Side-chain swaps in a minibinder against polyamine aminopropyltransferase

This site on polyamine aminopropyltransferase from Pseudomonadota mixes nonpolar side chains with charged groups and exposed backbone. A binder must cover the former without stripping water from polar atoms it cannot pair. Every structure and outcome here is a computed prediction, not a laboratory measurement.

Target sequence: MSLDNTWFTEIHQDTAFSLRMKEKLHEEQTPFQKIEIYETEGFGTLMVIDGCVMLTDRDNFIYHEMMSHPVLYSHSDPKNVLIIGGGDCGTLREVLKHPEVKSATQVDIDERVTRLAEKYFPELCDSNDDPRAKLLFDDGIKYVQDAAPGSLDVIIIDSTDPVGPAEGLFSTAFYRDCIKALGPGGLLVQQSESPLLHTDSIIKPMHDSLRAAGFLDTLALHFPQCSYPSGWWTATMACKDMPVTFLREAQAEDKPFETHYYNAAIQRAAIACPEFFRKKLYG

Starting binder sequence: GKDEIIRDLVDTSVRNFDTMKEITGLSDEDVIRHLRKYIKRQSDLKGVSFEEAKRQFLEKLRAR

The two are predicted to dock like this:
Amino acid sequence: MSLDNTWFTEIHQDTAFSLRMKEKLHEEQTPFQKIEIYETEGFGTLMVIDGCVMLTDRDNFIYHEMMSHPVLYSHSDPKNVLIIGGGDCGTLREVLKHPEVKSATQVDIDERVTRLAEKYFPELCDSNDDPRAKLLFDDGIKYVQDAAPGSLDVIIIDSTDPVGPAEGLFSTAFYRDCIKALGPGGLLVQQSESPLLHTDSIIKPMHDSLRAAGFLDTLALHFPQCSYPSGWWTATMACKDMPVTFLREAQAEDKPFETHYYNAAIQRAAIACPEFFRKKLYG
Amino acid sequence: GKDEIIRDLVDTSVRNFDTMKEITGLSDEDVIRHLRKYIKRQSDLKGVSFEEAKRQFLEKLRAR
Repeated sequence: MSLDNTWFTEIHQDTAFSLRMKEKLHEEQTPFQKIEIYETEGFGTLMVIDGCVMLTDRDNFIYHEMMSHPVLYSHSDPKNVLIIGGGDCGTLREVLKHPEVKSATQVDIDERVTRLAEKYFPELCDSNDDPRAKLLFDDGIKYVQDAAPGSLDVIIIDSTDPVGPAEGLFSTAFYRDCIKALGPGGLLVQQSESPLLHTDSIIKPMHDSLRAAGFLDTLALHFPQCSYPSGWWTATMACKDMPVTFLREAQAEDKPFETHYYNAAIQRAAIACPEFFRKKLYG
Repeated sequence: GKDEIIRDLVDTSVRNFDTMKEITGLSDEDVIRHLRKYIKRQSDLKGVSFEEAKRQFLEKLRAR
């Protein structure tokens, strides 16, 4: 079957991923990026930024849950959480399911992502009025630079790919500022691309930069993300001053909220290291 | 054996053991269990023995 103009297609390197569109709902050029919203035949509503799939109704829960629950259950008492990016608020929604969390601040440079998410993905934004939530529209790198030392327990970097303005979020300098902002046992988690496509170009340099900045330990979480290039994605956890371990495993087994993908068994399995990845990062 | 491994972890990595206890509030047994899981993971990832992974971890802690 040949593709025609009724398909949205993202091209990444020598691959392409396509979704059949029912209707284009919105198109907007912000000062930062081009945002498009589509209704699709099989994946519900789709958000596209600068030609790249950001989320769909059908699979966003996998990404949002894996960017939030593993790092929070790896922390002994995650009270103060910062989210850099994540303007669709899906990660914020998952973070706020945790009763230990006392403050969750989301800093995304482009307010339009959030306002469009409220309109077209309203369920992701159900927690935006939570008294613990703070939505800021500002430069996340500067926000971390200015944060009071030791004031944060967990930093979640839910950003776009490390190109252009986002490259700074993968730098040793930024990670040093994260270490300063994190308190004892402080954890970072960052979306870290595809192990199949990006191990040499992004993931290995990222782990090297985290260690160079002074993080004691780093650990990749592997999960499917069907609408992202290769369908295989990772998030990388890092702890400033102790090993990354599943500190609150028992609590995760008996979590007080429903999830669609995450459970304690998934967290244990997600750290299993494929041989090619192990050899490139450690071999 | 087991007692030798526990003794070595405590004697040579006291600062990180004490740090983990202080931060987490976990029992000695639970902290040791987490450290052992971490050392085993490092052993598997690096393709070295458990004892070598432990030695490398202790060396990293001393350099900090």

The binder has 64 residues and three helices. Each variant is built on, and compared with, the incumbent, the best design so far. Swaps always refer to the binder.

Variant 1. Consider L45I with K60P. Binder Leu45, in helix 2, rests on target Cys273 and Tyr282 and hydrogen-bonds through its backbone to Arg278. Binder Lys60, in helix 3, lies against target Leu216 and bonds to its backbone. The pair is predicted to hurt binding. Ile45 keeps only Tyr282, Pro60 has no stable partner, and neighboring binder contacts loosen. Proline may distort the helix, and isoleucine's early branch may fit poorly.

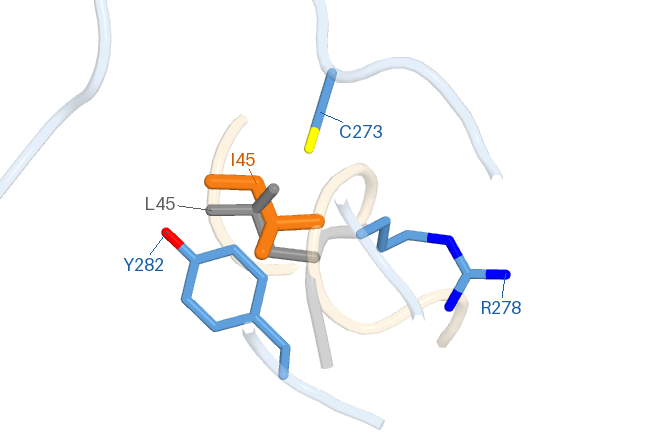
L45I with target Cys273, Arg278 and Tyr282, showing the old side chain in gray, the new in orange and target residues in blue. These views use one predicted model apiece and draw its polar contacts as dashes; only those that persist from model to model count as bonds in the text.

Variant 2. Y38T and R64T come next. Binder Tyr38, in helix 2, contacts target Asp217 and Pro243, while the terminal Arg64 touches target Leu216 and bonds to the backbones of Gly214 and Lys240. Predicted binding worsens greatly. Thr38 retains only Pro243, and Thr64 makes no lasting contact. Threonine is probably too short at one or both positions.

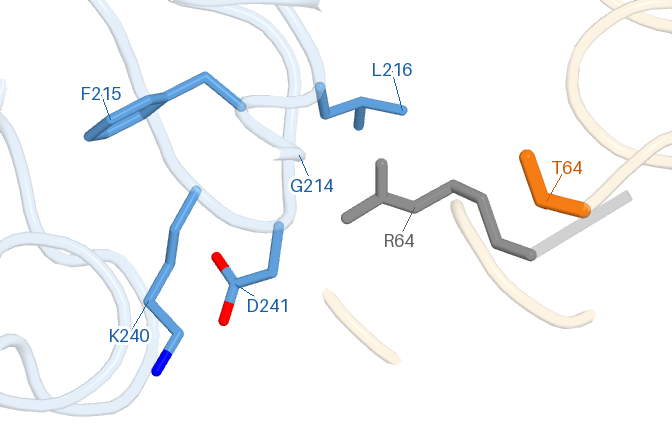
R64T beside target Gly214, Leu216 and Lys240.

Variant 3. K37R alters the helix 2 lysine paired with target Glu249, and Y38R replaces the ring against target Asp217 and Pro243. Predicted affinity stays about level, and neither swap is kept. Arg37 preserves the salt bridge. Arg38 touches Pro243 and pairs with Asp217, but binder Arg41 loses its own hold on target Asp217, Leu219 and Val244. One arginine seems simply to displace another.

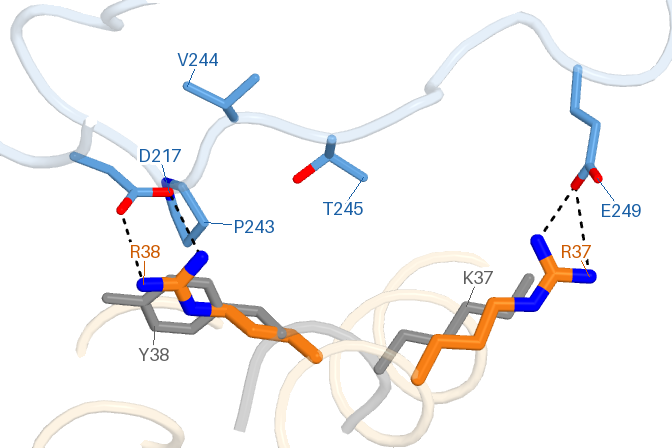
Y38R and K37R with target Asp217, Pro243 and Glu249.

Variant 4. H34F accompanies L45I, at the leucine on target Cys273 and Tyr282. Binder His34, in helix 2, hydrogen-bonds to target Thr245 and lies against it and Leu247. The prediction is sharply reduced binding. Phe34 meets target Phe246 and Leu247 but leaves Thr245, and Ile45 again keeps only Tyr282. A ring without polar atoms cannot replace histidine's hydrogen bond, which may explain part of the loss.

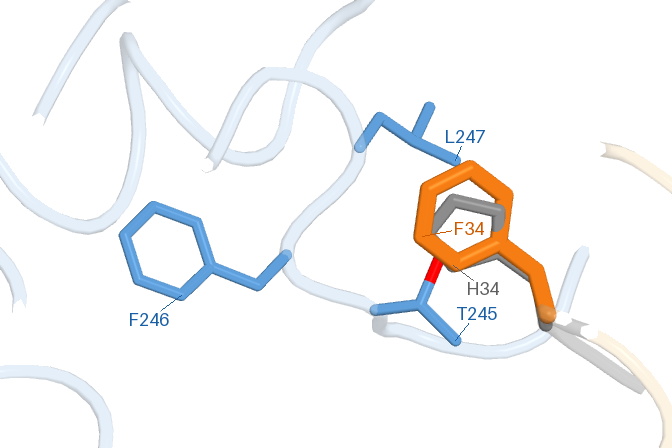
H34F with target Thr245, Phe246 and Leu247.

Variant 5. Y38V and R64W revisit the tyrosine on target Asp217 and Pro243 and the arginine that bonds to target backbone. Modelled binding is down against the incumbent. Val38 reaches only Pro243, while Trp64 lies on target Leu216 and Asp241 without the hydrogen bonds. The packing tryptophan adds may explain why this loss is smaller than with the threonines, although position 38 differs too.

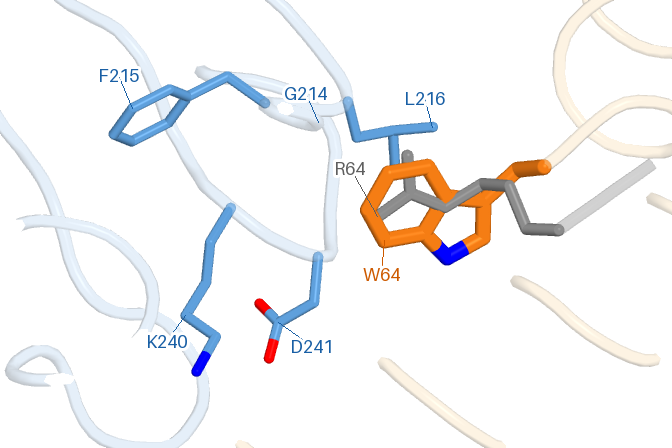
R64W with target Gly214, Leu216, Lys240 and Asp241.

Variant 6. Consider L35R alone, at the helix 2 leucine resting on target Pro243. It is predicted to hurt binding severely. Arg35 finds no stable partner, and binder Arg64 loses its bond to target Gly214. Proline's ring offers a nonpolar surface and nothing to balance a charge, so leucine likely suits it much better.

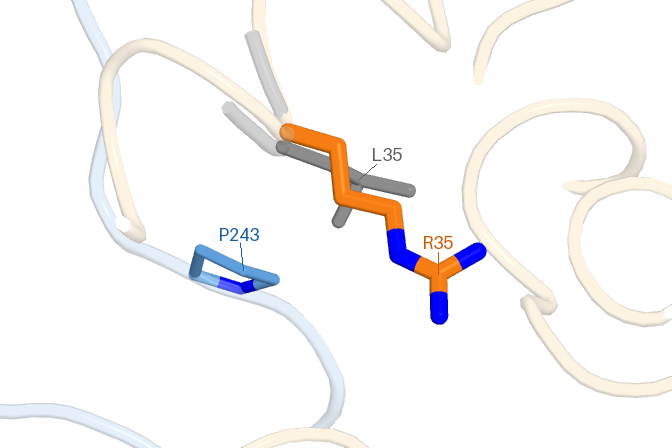
L35R beside target Pro243.

Variant 7. The swaps here are I23S, K37R, G47W and K60I. Binder Ile23, in helix 1, touches target Pro184, and Lys37 pairs with target Glu249. The binder's loop residue Gly47 grazes target Arg278, and Lys60 holds target Leu216. Predicted binding improves, and all four swaps pass into the new incumbent. Trp47 spreads across target Arg278, Lys279, Tyr282 and Gly283. Ser23 and Arg37 keep their predecessors' partners, whereas Ile60 disengages. Elsewhere, binder Asn16 and Thr19 gain contacts, while Tyr38, Leu45 and Phe57 lose some. The broad indole is a plausible source of the gain, but no variant isolates it.

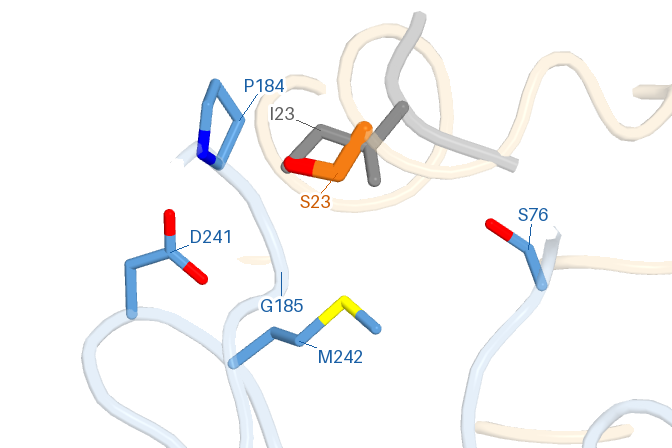
I23S with target Ser76, Pro184, Gly185, Asp241 and Met242.

Variant 8. K46Y changes a helix 2 lysine with no persistent target contact. Predicted affinity rises, and this variant becomes the incumbent. Tyr46 settles against target Tyr282, and binder Leu45 regains its backbone bond to target Arg278, although a few other contacts fade. The gain belongs to this single swap, probably because an aromatic ring covers the target's tyrosine better than a flexible, charged chain does.

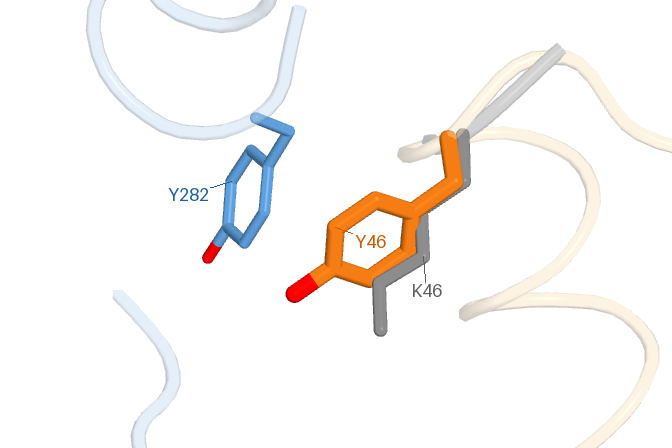
K46Y beside target Tyr282.

Variant 9. N16L and M20Y both lie in helix 1, where binder Asn16 touches target Met242 and Pro243, and Met20 touches Met242. The prediction is reduced binding. Leu16 trades Met242 for target Leu216. Tyr20 contacts target Met242, Pro243 and Leu247 and hydrogen-bonds to Thr245. The interface looks richer, so the contacts do not explain the decline.

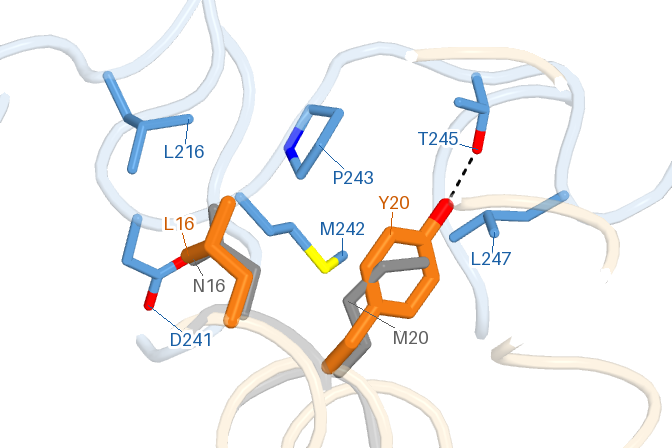
M20Y and N16L with target Leu216, Met242, Pro243, Thr245 and Leu247.

Variant 10. T24E replaces a helix 1 threonine that, in the starting design, nestles among target Ser76, Met242 and Leu247. Modelled binding is far down against the incumbent. Glu24 hydrogen-bonds to Ser76 and touches Met242, but not Leu247. The bond probably cannot repay the cost of removing water from a carboxylate in such nonpolar surroundings.

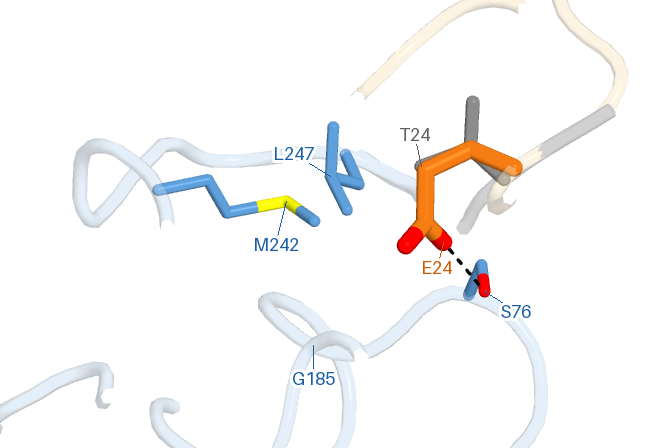
T24E with target Ser76, Met242 and Leu247.

Variant 11. Consider H34I with R41F, both in helix 2. Binder His34 now lies on target Leu247, while Arg41 forms a salt bridge with target Asp217, contacts Leu219 and bonds to the backbone of Val244. The pair is predicted to hurt binding severely. The modelled placement is too uncertain for new contacts to be assigned. Neither replacement can supply a side-chain hydrogen bond or charge, so lost polar anchoring is a reasonable guess.

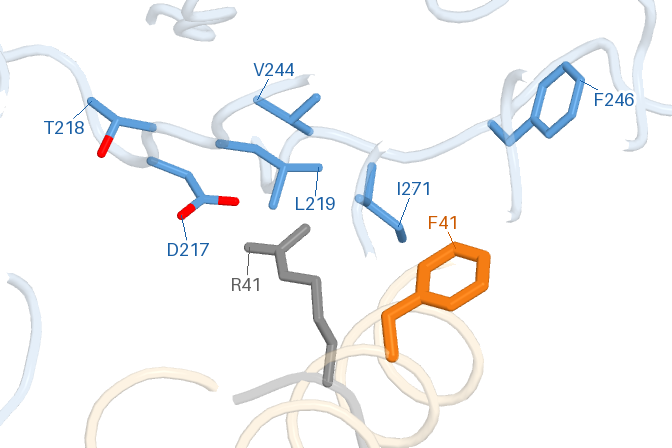
R41F with target Asp217, Leu219 and Val244.

Variant 12. L26I concerns a binder loop leucine that only brushes target Leu247. Predicted binding holds roughly steady, and the incumbent stays. Ile26 is similarly peripheral, although binder His34 regains contact with target Thr245. Exchanging isomers at the edge of the interface probably changes little buried surface.

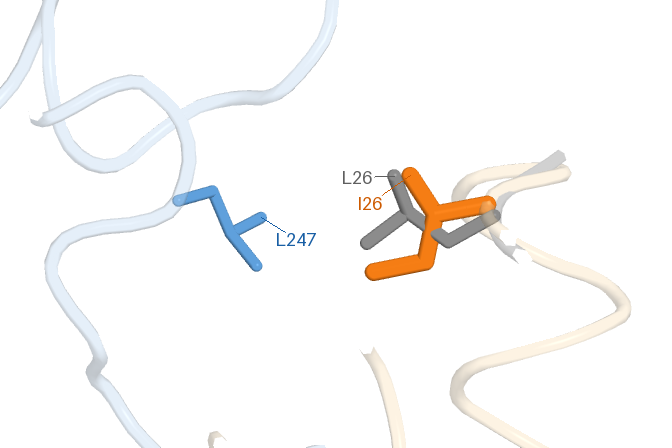
L26I beside target Leu247.

Variant 13. N16H changes the asparagine on target Met242 and Pro243, and L26F the leucine near target Leu247. Predicted affinity falls. His16 contacts target Leu216 and Pro243 but leaves Met242. Phe26 reaches Leu247, while binder Thr24 also loses Met242. Poorer coverage of this methionine may be responsible, through either swap.

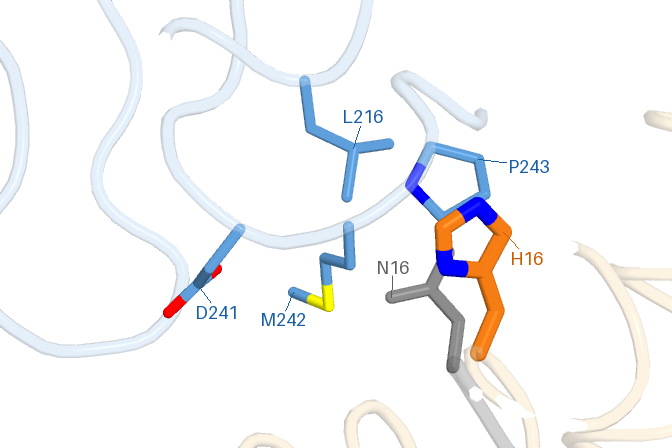
N16H with target Leu216, Asp241, Met242 and Pro243.

Variant 14. N16F again replaces the asparagine on target Met242 and Pro243. S23I restores the original residue where serine now only skims the target around Pro184 and Met242. The prediction is enhanced binding, and both swaps are kept. Phe16 spans target Leu216, Asp241, Met242 and Pro243, reaching Leu216 without giving up Met242 as leucine and histidine did. Ile23 covers target Pro184, Gly185 and Met242, and binder His34 recovers its hydrogen bond to target Thr245. Fuller nonpolar burial likely helps, though the two contributions cannot be separated.

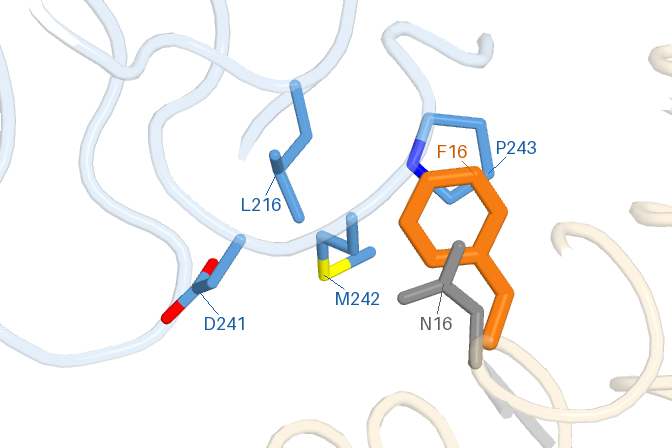
N16F with target Leu216, Asp241, Met242 and Pro243.

Variant 14 is the best design overall, with a confidently modelled interface and much better predicted binding than the start. It carries N16F, K37R, K46Y, G47W and K60I.

Final binder sequence: GKDEIIRDLVDTSVRFFDTMKEITGLSDEDVIRHLRRYIKRQSDLYWVSFEEAKRQFLEILRAR

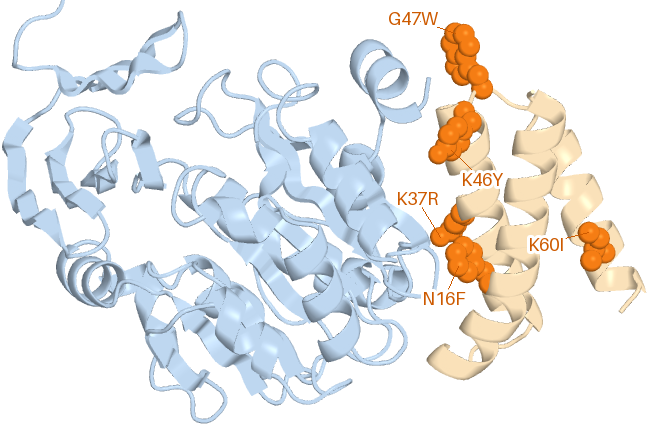
The final complex, with the target in pale blue, the binder in pale orange and side chains that differ from the start as orange spheres.

The predictions favor largely nonpolar cover over target Met242 and Pro243 and nearby Pro184, supplied by binder Phe16, Met20, Ile23, Thr24, Leu35 and Tyr38. They also favor a second patch around target Arg278 and Tyr282, met by binder Leu45 and the aromatic Tyr46 and Trp47. Of these, only the benefit of Tyr46 and the preference for Leu35 and Thr24 over charged replacements rest on single swaps.

Polar groups appear best placed where the target offers a partner: binder Arg41 at target Asp217 and the Val244 backbone, His34 at Thr245, and lysine or arginine at position 37 facing Glu249.

The clearest things to avoid are arginine at binder position 35 and glutamate at 24. Combined swaps also argue, less directly, against nonpolar replacements at 34 and 41, short side chains at 38, loss of Arg64, isoleucine at 45 and proline in helix 3. Added contacts alone do not assure better predicted binding.